The target is a C-type lysozyme inhibitor domain-containing protein from Rhodobacterales.

Target sequence: MRVLAGSAAALCLLAAEPAAAKDWQSARYACERGVEIPVVYVNGVEPAIAILSVEGALVTLEVERSGSGARYGWPSDGSHYIWWSKGDTAQLFWRDGATGEETVIYSDCKEKQG

Starting antibody Fv, with its heavy chain (HC) and light chain (LC) each numbered sequentially: VH: EVQLVESGAEVKKPGSSVKVSCKASGDTSSFSFFSWVRQAPGQGLEWMGGILPVFGHANYAQKFQGRVTITADESTSTAYMELSSLRSEDTAVYYCARSSIKEGIVVDFHAAMDVWGQGTTVTVSS VL: QSALTQPASVSGSLGQSVTISCTGSSSNIGGGNFVSWYQQHPGKAPNLMIYDTNRHSGVSNRFSGSKSGNTASLTISGLQAEDEADYYCSSSASPLTAVFGGGTKLTVL

Computed backbone of the complex, before any changes:
Amino acid sequence: MRVLAGSAAALCLLAAEPAAAKDWQSARYACERGVEIPVVYVNGVEPAIAILSVEGALVTLEVERSGSGARYGWPSDGSHYIWWSKGDTAQLFWRDGATGEETVIYSDCKEKQG
Amino acid sequence: EVQLVESGAEVKKPGSSVKVSCKASGDTSSFSFFSWVRQAPGQGLEWMGGILPVFGHANYAQKFQGRVTITADESTSTAYMELSSLRSEDTAVYYCARSSIKEGIVVDFHAAMDVWGQGTTVTVSS
Amino acid sequence: QSALTQPASVSGSLGQSVTISCTGSSSNIGGGNFVSWYQQHPGKAPNLMIYDTNRHSGVSNRFSGSKSGNTASLTISGLQAEDEADYYCSSSASPLTAVFGGGTKLTVL
Repeated sequence: MRVLAGSAAALCLLAAEPAAAKDWQSARYACERGVEIPVVYVNGVEPAIAILSVEGALVTLEVERSGSGARYGWPSDGSHYIWWSKGDTAQLFWRDGATGEETVIYSDCKEKQG
Repeated sequence: EVQLVESGAEVKKPGSSVKVSCKASGDTSSFSFFSWVRQAPGQGLEWMGGILPVFGHANYAQKFQGRVTITADESTSTAYMELSSLRSEDTAVYYCARSSIKEGIVVDFHAAMDVWGQGTTVTVSS
Repeated sequence: QSALTQPASVSGSLGQSVTISCTGSSSNIGGGNFVSWYQQHPGKAPNLMIYDTNRHSGVSNRFSGSKSGNTASLTISGLQAEDEADYYCSSSASPLTAVFGGGTKLTVL
């Protein structure tokens, strides 16, 4: 029975109080034209949300159903941003409320390490 | 269980500046907005401004625009408020307060200040 | 900045109900803005009681919040001596800002 790996983890837990897990994580993305987009993902709420700093403004978006990656938008017929992440890459779109068209703003955002 | 501990009382002369600190400890896992709220003797609560530490983005009440600077150091979980050009009318207790995202409060979460510091008394006298 | 108007004082007898009003505008209450309520005893920091229509953790079900039009209300039922305090409403007209009402002193008779 392969208890030795589990035993090491159990010993660490017995030695210390568990640290409180964050209900959010931050990332920074490097996008086209030298743009940097800081993002906070908040997963401790339903629906999960993303908060972005875009062009000097803070924007809150809610997770939406998607076929791949994580898509964040807003549940209204109005105009809003869409943030779509997949692995360490992401894209920013603008949805036009009148037409429903999604125009890419940044197509090549890459998560920065460190 | 989040706790906010503010720096100690200050006695200042008119025309000087004061910088009050607010250190968050305990369960700091929730995404948070930090506000500074003051209360002059016998008066009501007055929101001065607030900050999202992860972004370093601060907003100020119009009355304090130009005199207050709010900053944060995410690595130490500490927010700061500096008020310049002090006058006797700035004699007050200065509170820091934390707001966090809760179910049902996403866009306006900053308006629900659920944890408060003990308050810092700032006295401005000649 | 938009003001929130509260009565300066209200009073009620032990065991009765009291309602404290907070009146703003369409931009800071009437647009569906969250309104919070705080209780402050002398010499103490404020305590969050209500955020919009939800009670904060540990707050008695004697406290309830409501909104209609540009007015939010805090109702305290079964009034007790320890409810004697100052009460403040708060809301915001724009993201990442806040404003407090002028406060209401509740006297328990």

All structures and binding outcomes here are computed predictions, not measurements.

Q: If HC F31I/LC F34Y were the only difference from the starting design, would binding stay the same?

A: No, it is predicted to decrease. The substitutions trade an aromatic ring in CDR-H1 for a branched aliphatic side chain and add a hydroxyl in CDR-L1. Neither design is placed reliably on the target, so contacts cannot explain the result. The starting design is still the incumbent.

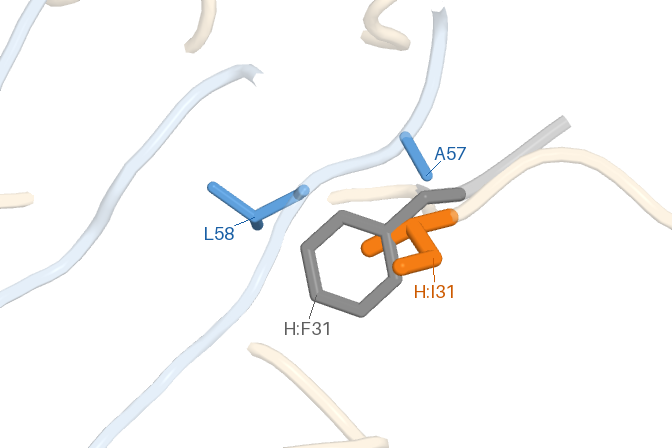
HC F31I near target Ala57 and Leu58, with the old binder laid onto the new pose, the old side chain in gray, the new one in orange and target residues in blue. The close-ups each come from a single predicted structure, whose polar contacts are dashed; the text follows the consensus of the predictions, so the two can differ.

Q: Does HC F31L/F55Y improve recognition of the target?

A: No, predicted recognition worsens. Leucine keeps the CDR-H1 position hydrophobic without a ring, while tyrosine gives the CDR-H2 ring a polar tip. The binding geometry is uncertain before and after, and neither substitution can be blamed alone.

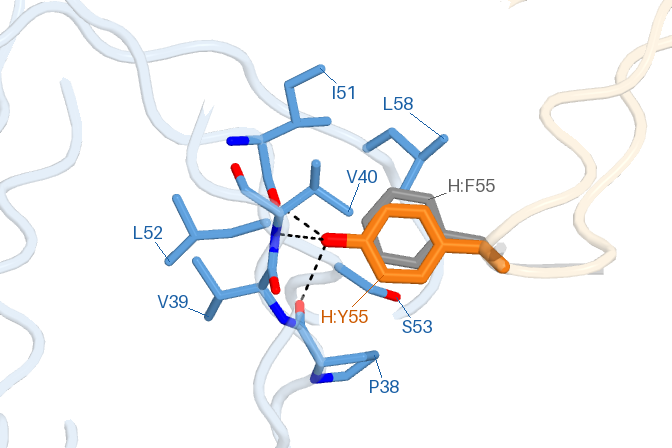
HC F55Y with target residues including Pro38, Val40, Ile51 and Leu58.

Q: Can I order HC F55E without worrying about losing binding?

A: No, binding is expected to drop. A negative charge replaces a hydrophobic ring in CDR-H2. Burying that charge could be costly, but without a dependable pose this is only a guess.

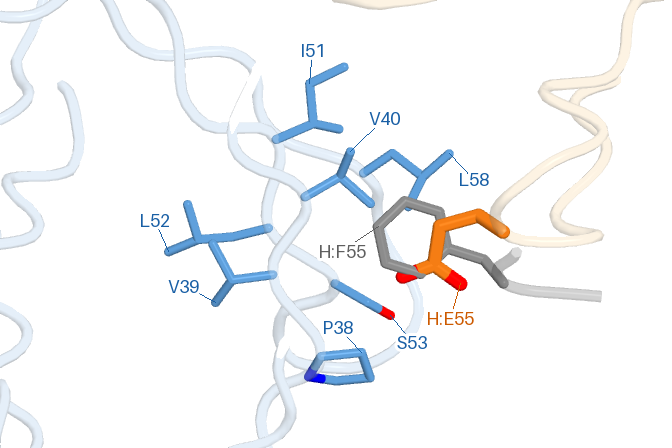
HC F55E with target residues including Pro38, Val40, Ser53 and Leu58.

Q: Relative to the incumbent, is the HC F31P/V107Y candidate a tighter or a looser binder?

A: Looser, as modelled. Proline restricts the CDR-H1 backbone, and tyrosine adds bulk to CDR-H3. The antibody still has no well-defined position on the target, which leaves the cause open.

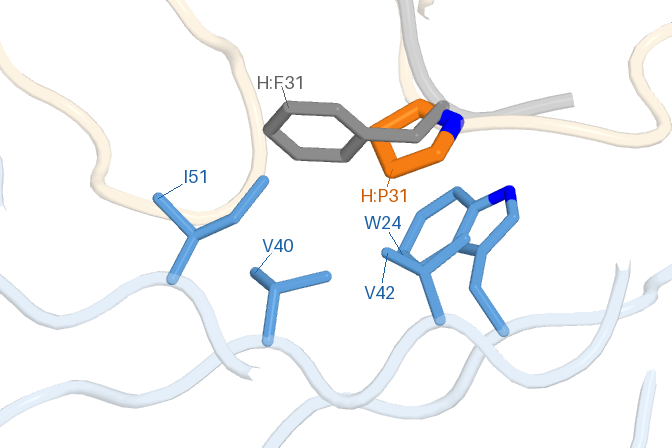
HC F31P with target Trp24, Val40, Val42 and Ile51.

Q: Claim: the HC S29W/F31H candidate binds better than the incumbent. Agree or disagree?

A: Disagree; it is predicted to bind worse. CDR-H1 receives a large indole in place of serine and a more polar ring in place of phenylalanine. There are no trustworthy contacts to compare, and the starting design stays.

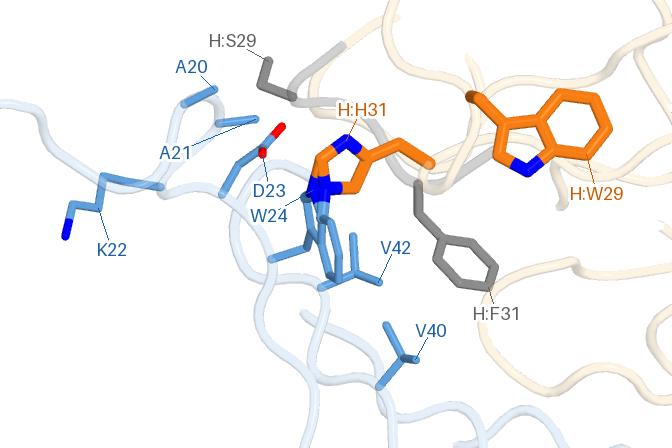
HC S29W/F31H with target residues including Asp23, Trp24, Val40 and Val42.

Q: Does HC H57T/LC L96F hurt binding?

A: No, it is predicted to help, and this candidate becomes the incumbent. The complex now has a credible pose, in which LC Phe96 of CDR-L3 rests against target Leu58, a suitable hydrophobic partner for a broad ring. HC Thr57 in CDR-H2 makes no consistent target contact. The ring offers the more visible explanation, but the substitutions arrive together and either may matter.

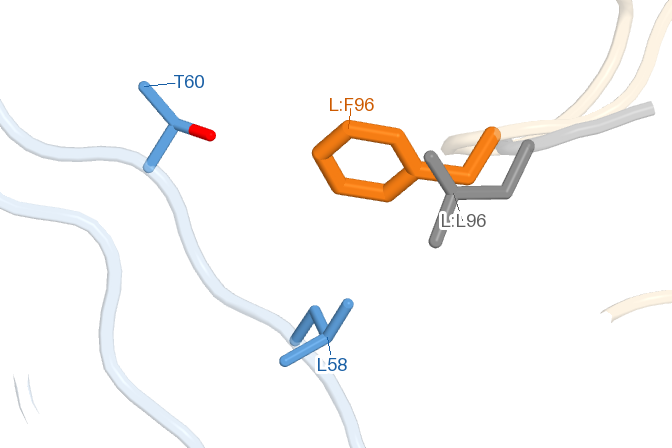
LC L96F with target Leu58 and Thr60.

Q: If the incumbent changed only by HC S29L/V54I, would binding remain the same?

A: No, computed binding decreases. HC Ser29 shares a backbone-to-backbone hydrogen bond with target Asp23, whereas leucine finds no lasting contact. In CDR-H2, HC Val54 lies against target Trp24 and Val40, but isoleucine keeps only Trp24. Both side chains grow yet touch less, suggesting that the added bulk shifts the loops.

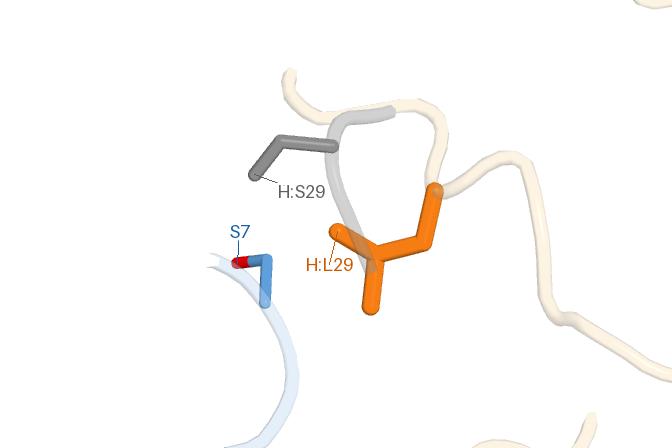
HC S29L near target Ser7, with the old binder laid onto the new pose.

Q: Does HC S29D/S30L confer better recognition of the target?

A: No, modelled recognition worsens. In the incumbent, HC Ser29 bonds to the backbone of target Asp23, and HC Ser30 just grazes target Asp23 and Trp24. The candidate cannot be placed with confidence. Repulsion between the new aspartate and target Asp23 is plausible, though the leucine may also contribute.

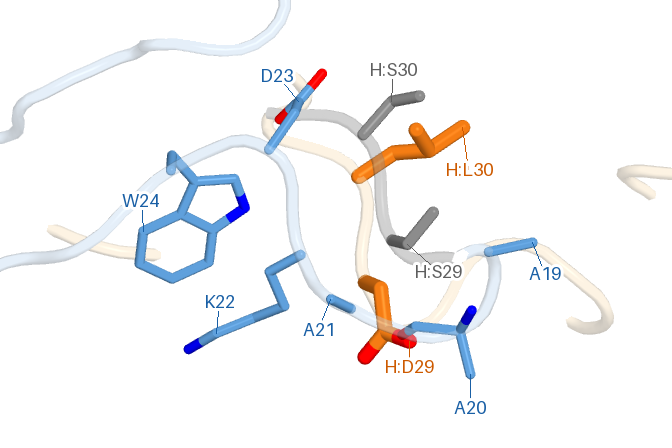
HC S29D/S30L near target Ala19 through Trp24, with the candidate laid onto the earlier design's pose.

Q: Can I make HC F31I/S99G without fear of losing binding?

A: Yes, binding is predicted to improve, and both substitutions are carried forward. HC Phe31 touches target Trp24, Val40, Val42 and Ile51. The smaller isoleucine keeps Trp24 and Val42, along with a backbone hydrogen bond to target Asp23, while HC Phe109 in CDR-H3 takes up the contact with target Ile51.

HC position 99, also in CDR-H3, has no stable target contact as either serine or glycine. Glycine may let that loop settle differently, but its share cannot be separated from that of isoleucine. HC F31I also appears in the first candidate, which loses, so its partner substitution or the background evidently matters.

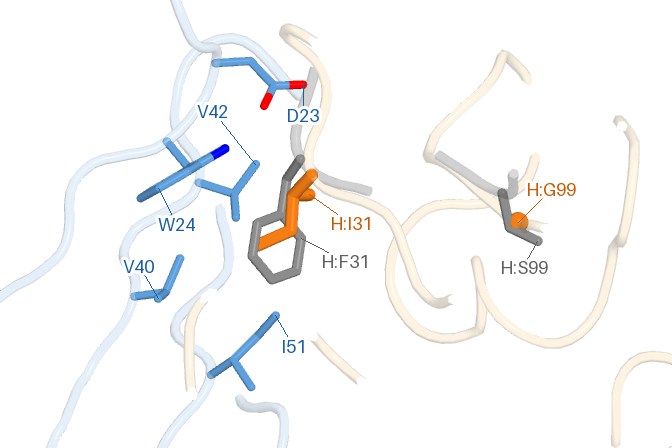
HC F31I/S99G with target Asp23, Trp24, Val40, Val42 and Ile51.

Q: Is the HC S29E/I31Y candidate a tighter or a looser binder than the incumbent?

A: Far looser, by prediction. The incumbent sets HC Ser29 against target Ala20 and HC Ile31 against target Trp24 and Val42, with the isoleucine backbone bonded to target Asp23. The candidate has no reliable pose. A negative charge near that aspartate, or a bulky, polar-tipped ring on the hydrophobic patch, could be responsible.

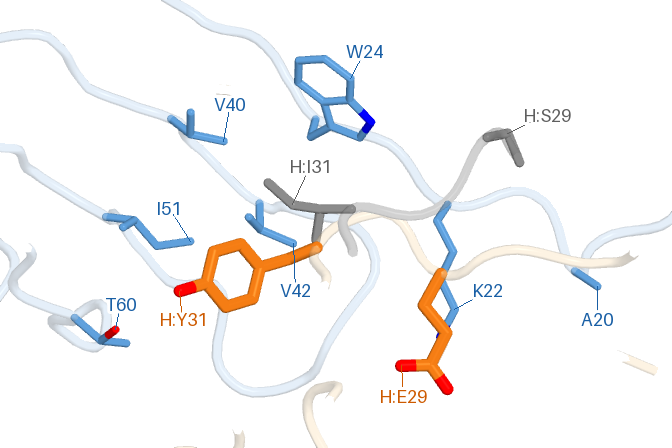
HC S29E/I31Y with target residues including Ala20, Trp24, Val40 and Val42.

Q: Claim: the HC F55V candidate is a better binder than the incumbent. Agree or disagree?

A: Agree, it is predicted to bind far better, and it becomes the incumbent. HC Phe55 spreads across target Pro38, Val39, Val40, Ile51, Leu52, Ser53 and Leu58. Valine retains Pro38, Val40, Ser53 and Leu58, and nearby HC Thr57 gains a hydrogen bond to target Ser53.

Elsewhere, HC Ser29 leaves target Ala20, HC Ile31 loses its bond to target Asp23, and HC Val107 leaves target Glu62. Touching more residues is therefore not always better. A reasonable inference is that compact valine lets CDR-H2 sit more snugly on the target's strands while staying nonpolar, unlike the earlier tyrosine and glutamate.

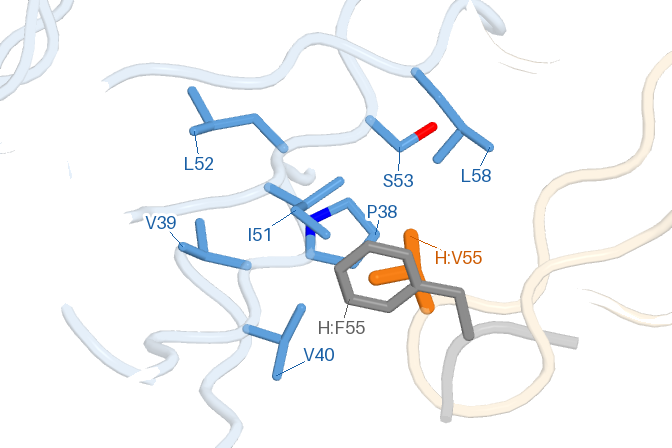
HC F55V with target residues including Pro38, Val40, Ile51, Ser53 and Leu58.

Q: Does HC V54S/T57L harm the antibody's binding?

A: Yes, it hurts predicted binding. HC Ser54 keeps valine's contacts with target Trp24 and Val40 and adds a backbone hydrogen bond to target Ser26. HC Leu57 still meets target Leu58 and reaches Gly56 and Ala57, but it lacks threonine's hydrogen bond to target Ser53.

CDR-H1 regains its contacts with target Ala20 and Asp23, while HC Ile101 moves from target Val42 to Val45, which HC Val106 releases. Losing the Ser53 bond may be the main cost, although a polar serine on a hydrophobic patch could add to it.

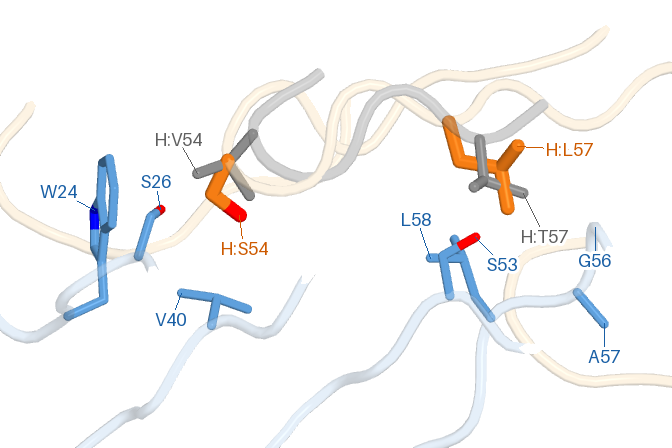
HC V54S/T57L with target residues including Trp24, Ser26, Val40, Ser53 and Leu58.

Q: If HC V54A/V106L were the only difference from the incumbent, would binding stay the same?

A: Yes, predicted binding is about the same, and the incumbent stays. Like serine, HC Ala54 preserves contact with target Trp24 and Val40 and adds the backbone bond to Ser26. In CDR-H3, HC Leu106 keeps target Val45 but loses Ile49, and CDR-H1 again recovers target Ala20 and Asp23. A small nonpolar residue seems tolerable at HC position 54, though opposing effects could be cancelling.

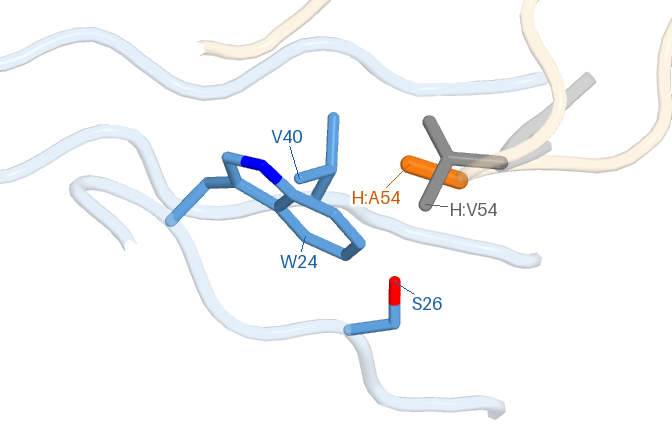
HC V54A with target Trp24, Ser26 and Val40.

Q: Does LC L96F's phenylalanine, changed again as LC F96W, give improved recognition of the target?

A: No; computed recognition is essentially unaffected, so phenylalanine is kept. Both rings lie against target Ile51 and Leu58, and tryptophan adds a hydrogen bond to target Thr60. That bond may only repay the cost of taking its polar groups out of water.

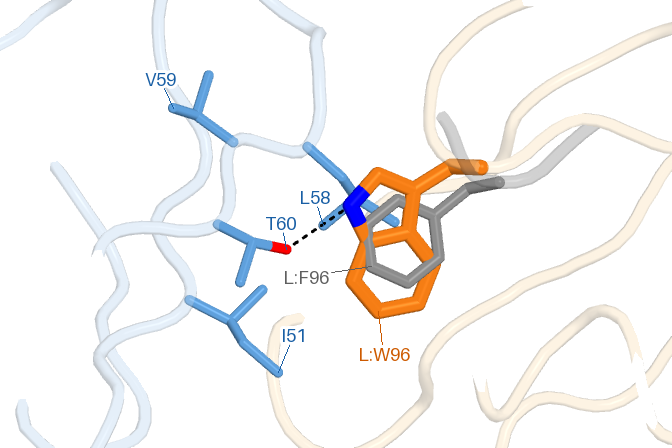
LC F96W with target Ile51, Leu58, Val59 and Thr60.

Q: Can I order HC I31Q/T57K without risking a loss of binding?

A: No, binding is expected to drop sharply. The incumbent has HC Ile31 against target Trp24 and Val40, and HC Thr57 bonded to target Ser53 while touching Leu58. With polar glutamine and long, charged lysine in their places, the pose becomes uncertain. Either side chain could be a poor match for this largely nonpolar surface.

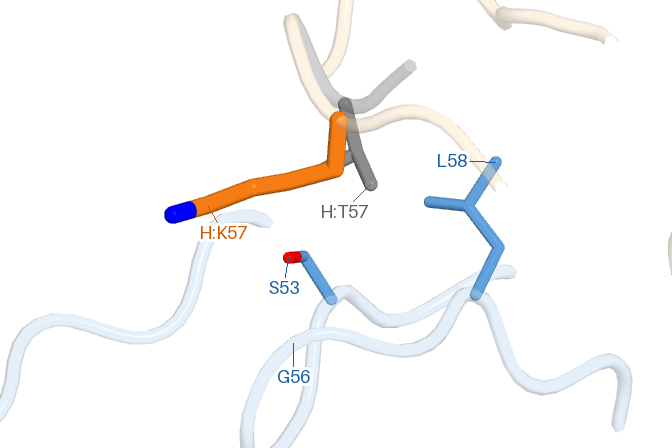
HC T57K with target Ser53, Gly56 and Leu58.

The best design overall carries HC F31I/F55V/H57T/S99G and LC L96F. It has a confidently modelled interface and is predicted to bind far better than the start.

Final sequence: VH: EVQLVESGAEVKKPGSSVKVSCKASGDTSSISFFSWVRQAPGQGLEWMGGILPVVGTANYAQKFQGRVTITADESTSTAYMELSSLRSEDTAVYYCARGSIKEGIVVDFHAAMDVWGQGTTVTVSS VL: QSALTQPASVSGSLGQSVTISCTGSSSNIGGGNFVSWYQQHPGKAPNLMIYDTNRHSGVSNRFSGSKSGNTASLTISGLQAEDEADYYCSSSASPFTAVFGGGTKLTVL

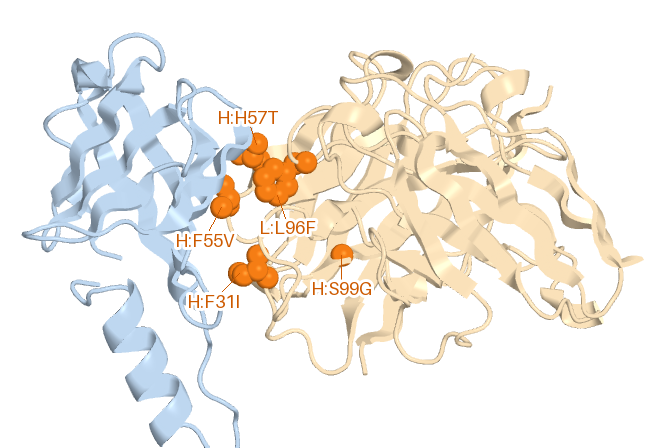
The whole final complex, with the target in pale blue, the binder in pale orange and the side chains that differ from the start as orange spheres.

The predictions favor a binder that covers the hydrophobic face of the target's strands with mostly compact, nonpolar side chains. HC Ile31 and Val54 cover target Trp24 and Val40, while HC Val55, the clearest single gain, meets target Pro38, Val40, Ser53 and Leu58. HC Leu52 and LC Phe96 share target Ile51 and Leu58, with HC Phe109 also on Ile51, and tryptophan serves about equally well at LC position 96. On the target's loops, HC Ile101 meets Val42, HC Val107 meets Trp74, and HC Val106 meets Val45 as well as the strand residue Ile49.

Small polar residues are favored at HC position 57, where threonine bonds to target Ser53, and at HC position 29, where serine makes a backbone hydrogen bond to target Trp24 in the final design. The predictions argue against aromatic or acidic residues at HC position 55. More tentatively, since the evidence comes from paired substitutions, they also disfavor bulky or acidic residues at HC position 29, polar residues or proline at HC position 31, and leucine or lysine at HC position 57.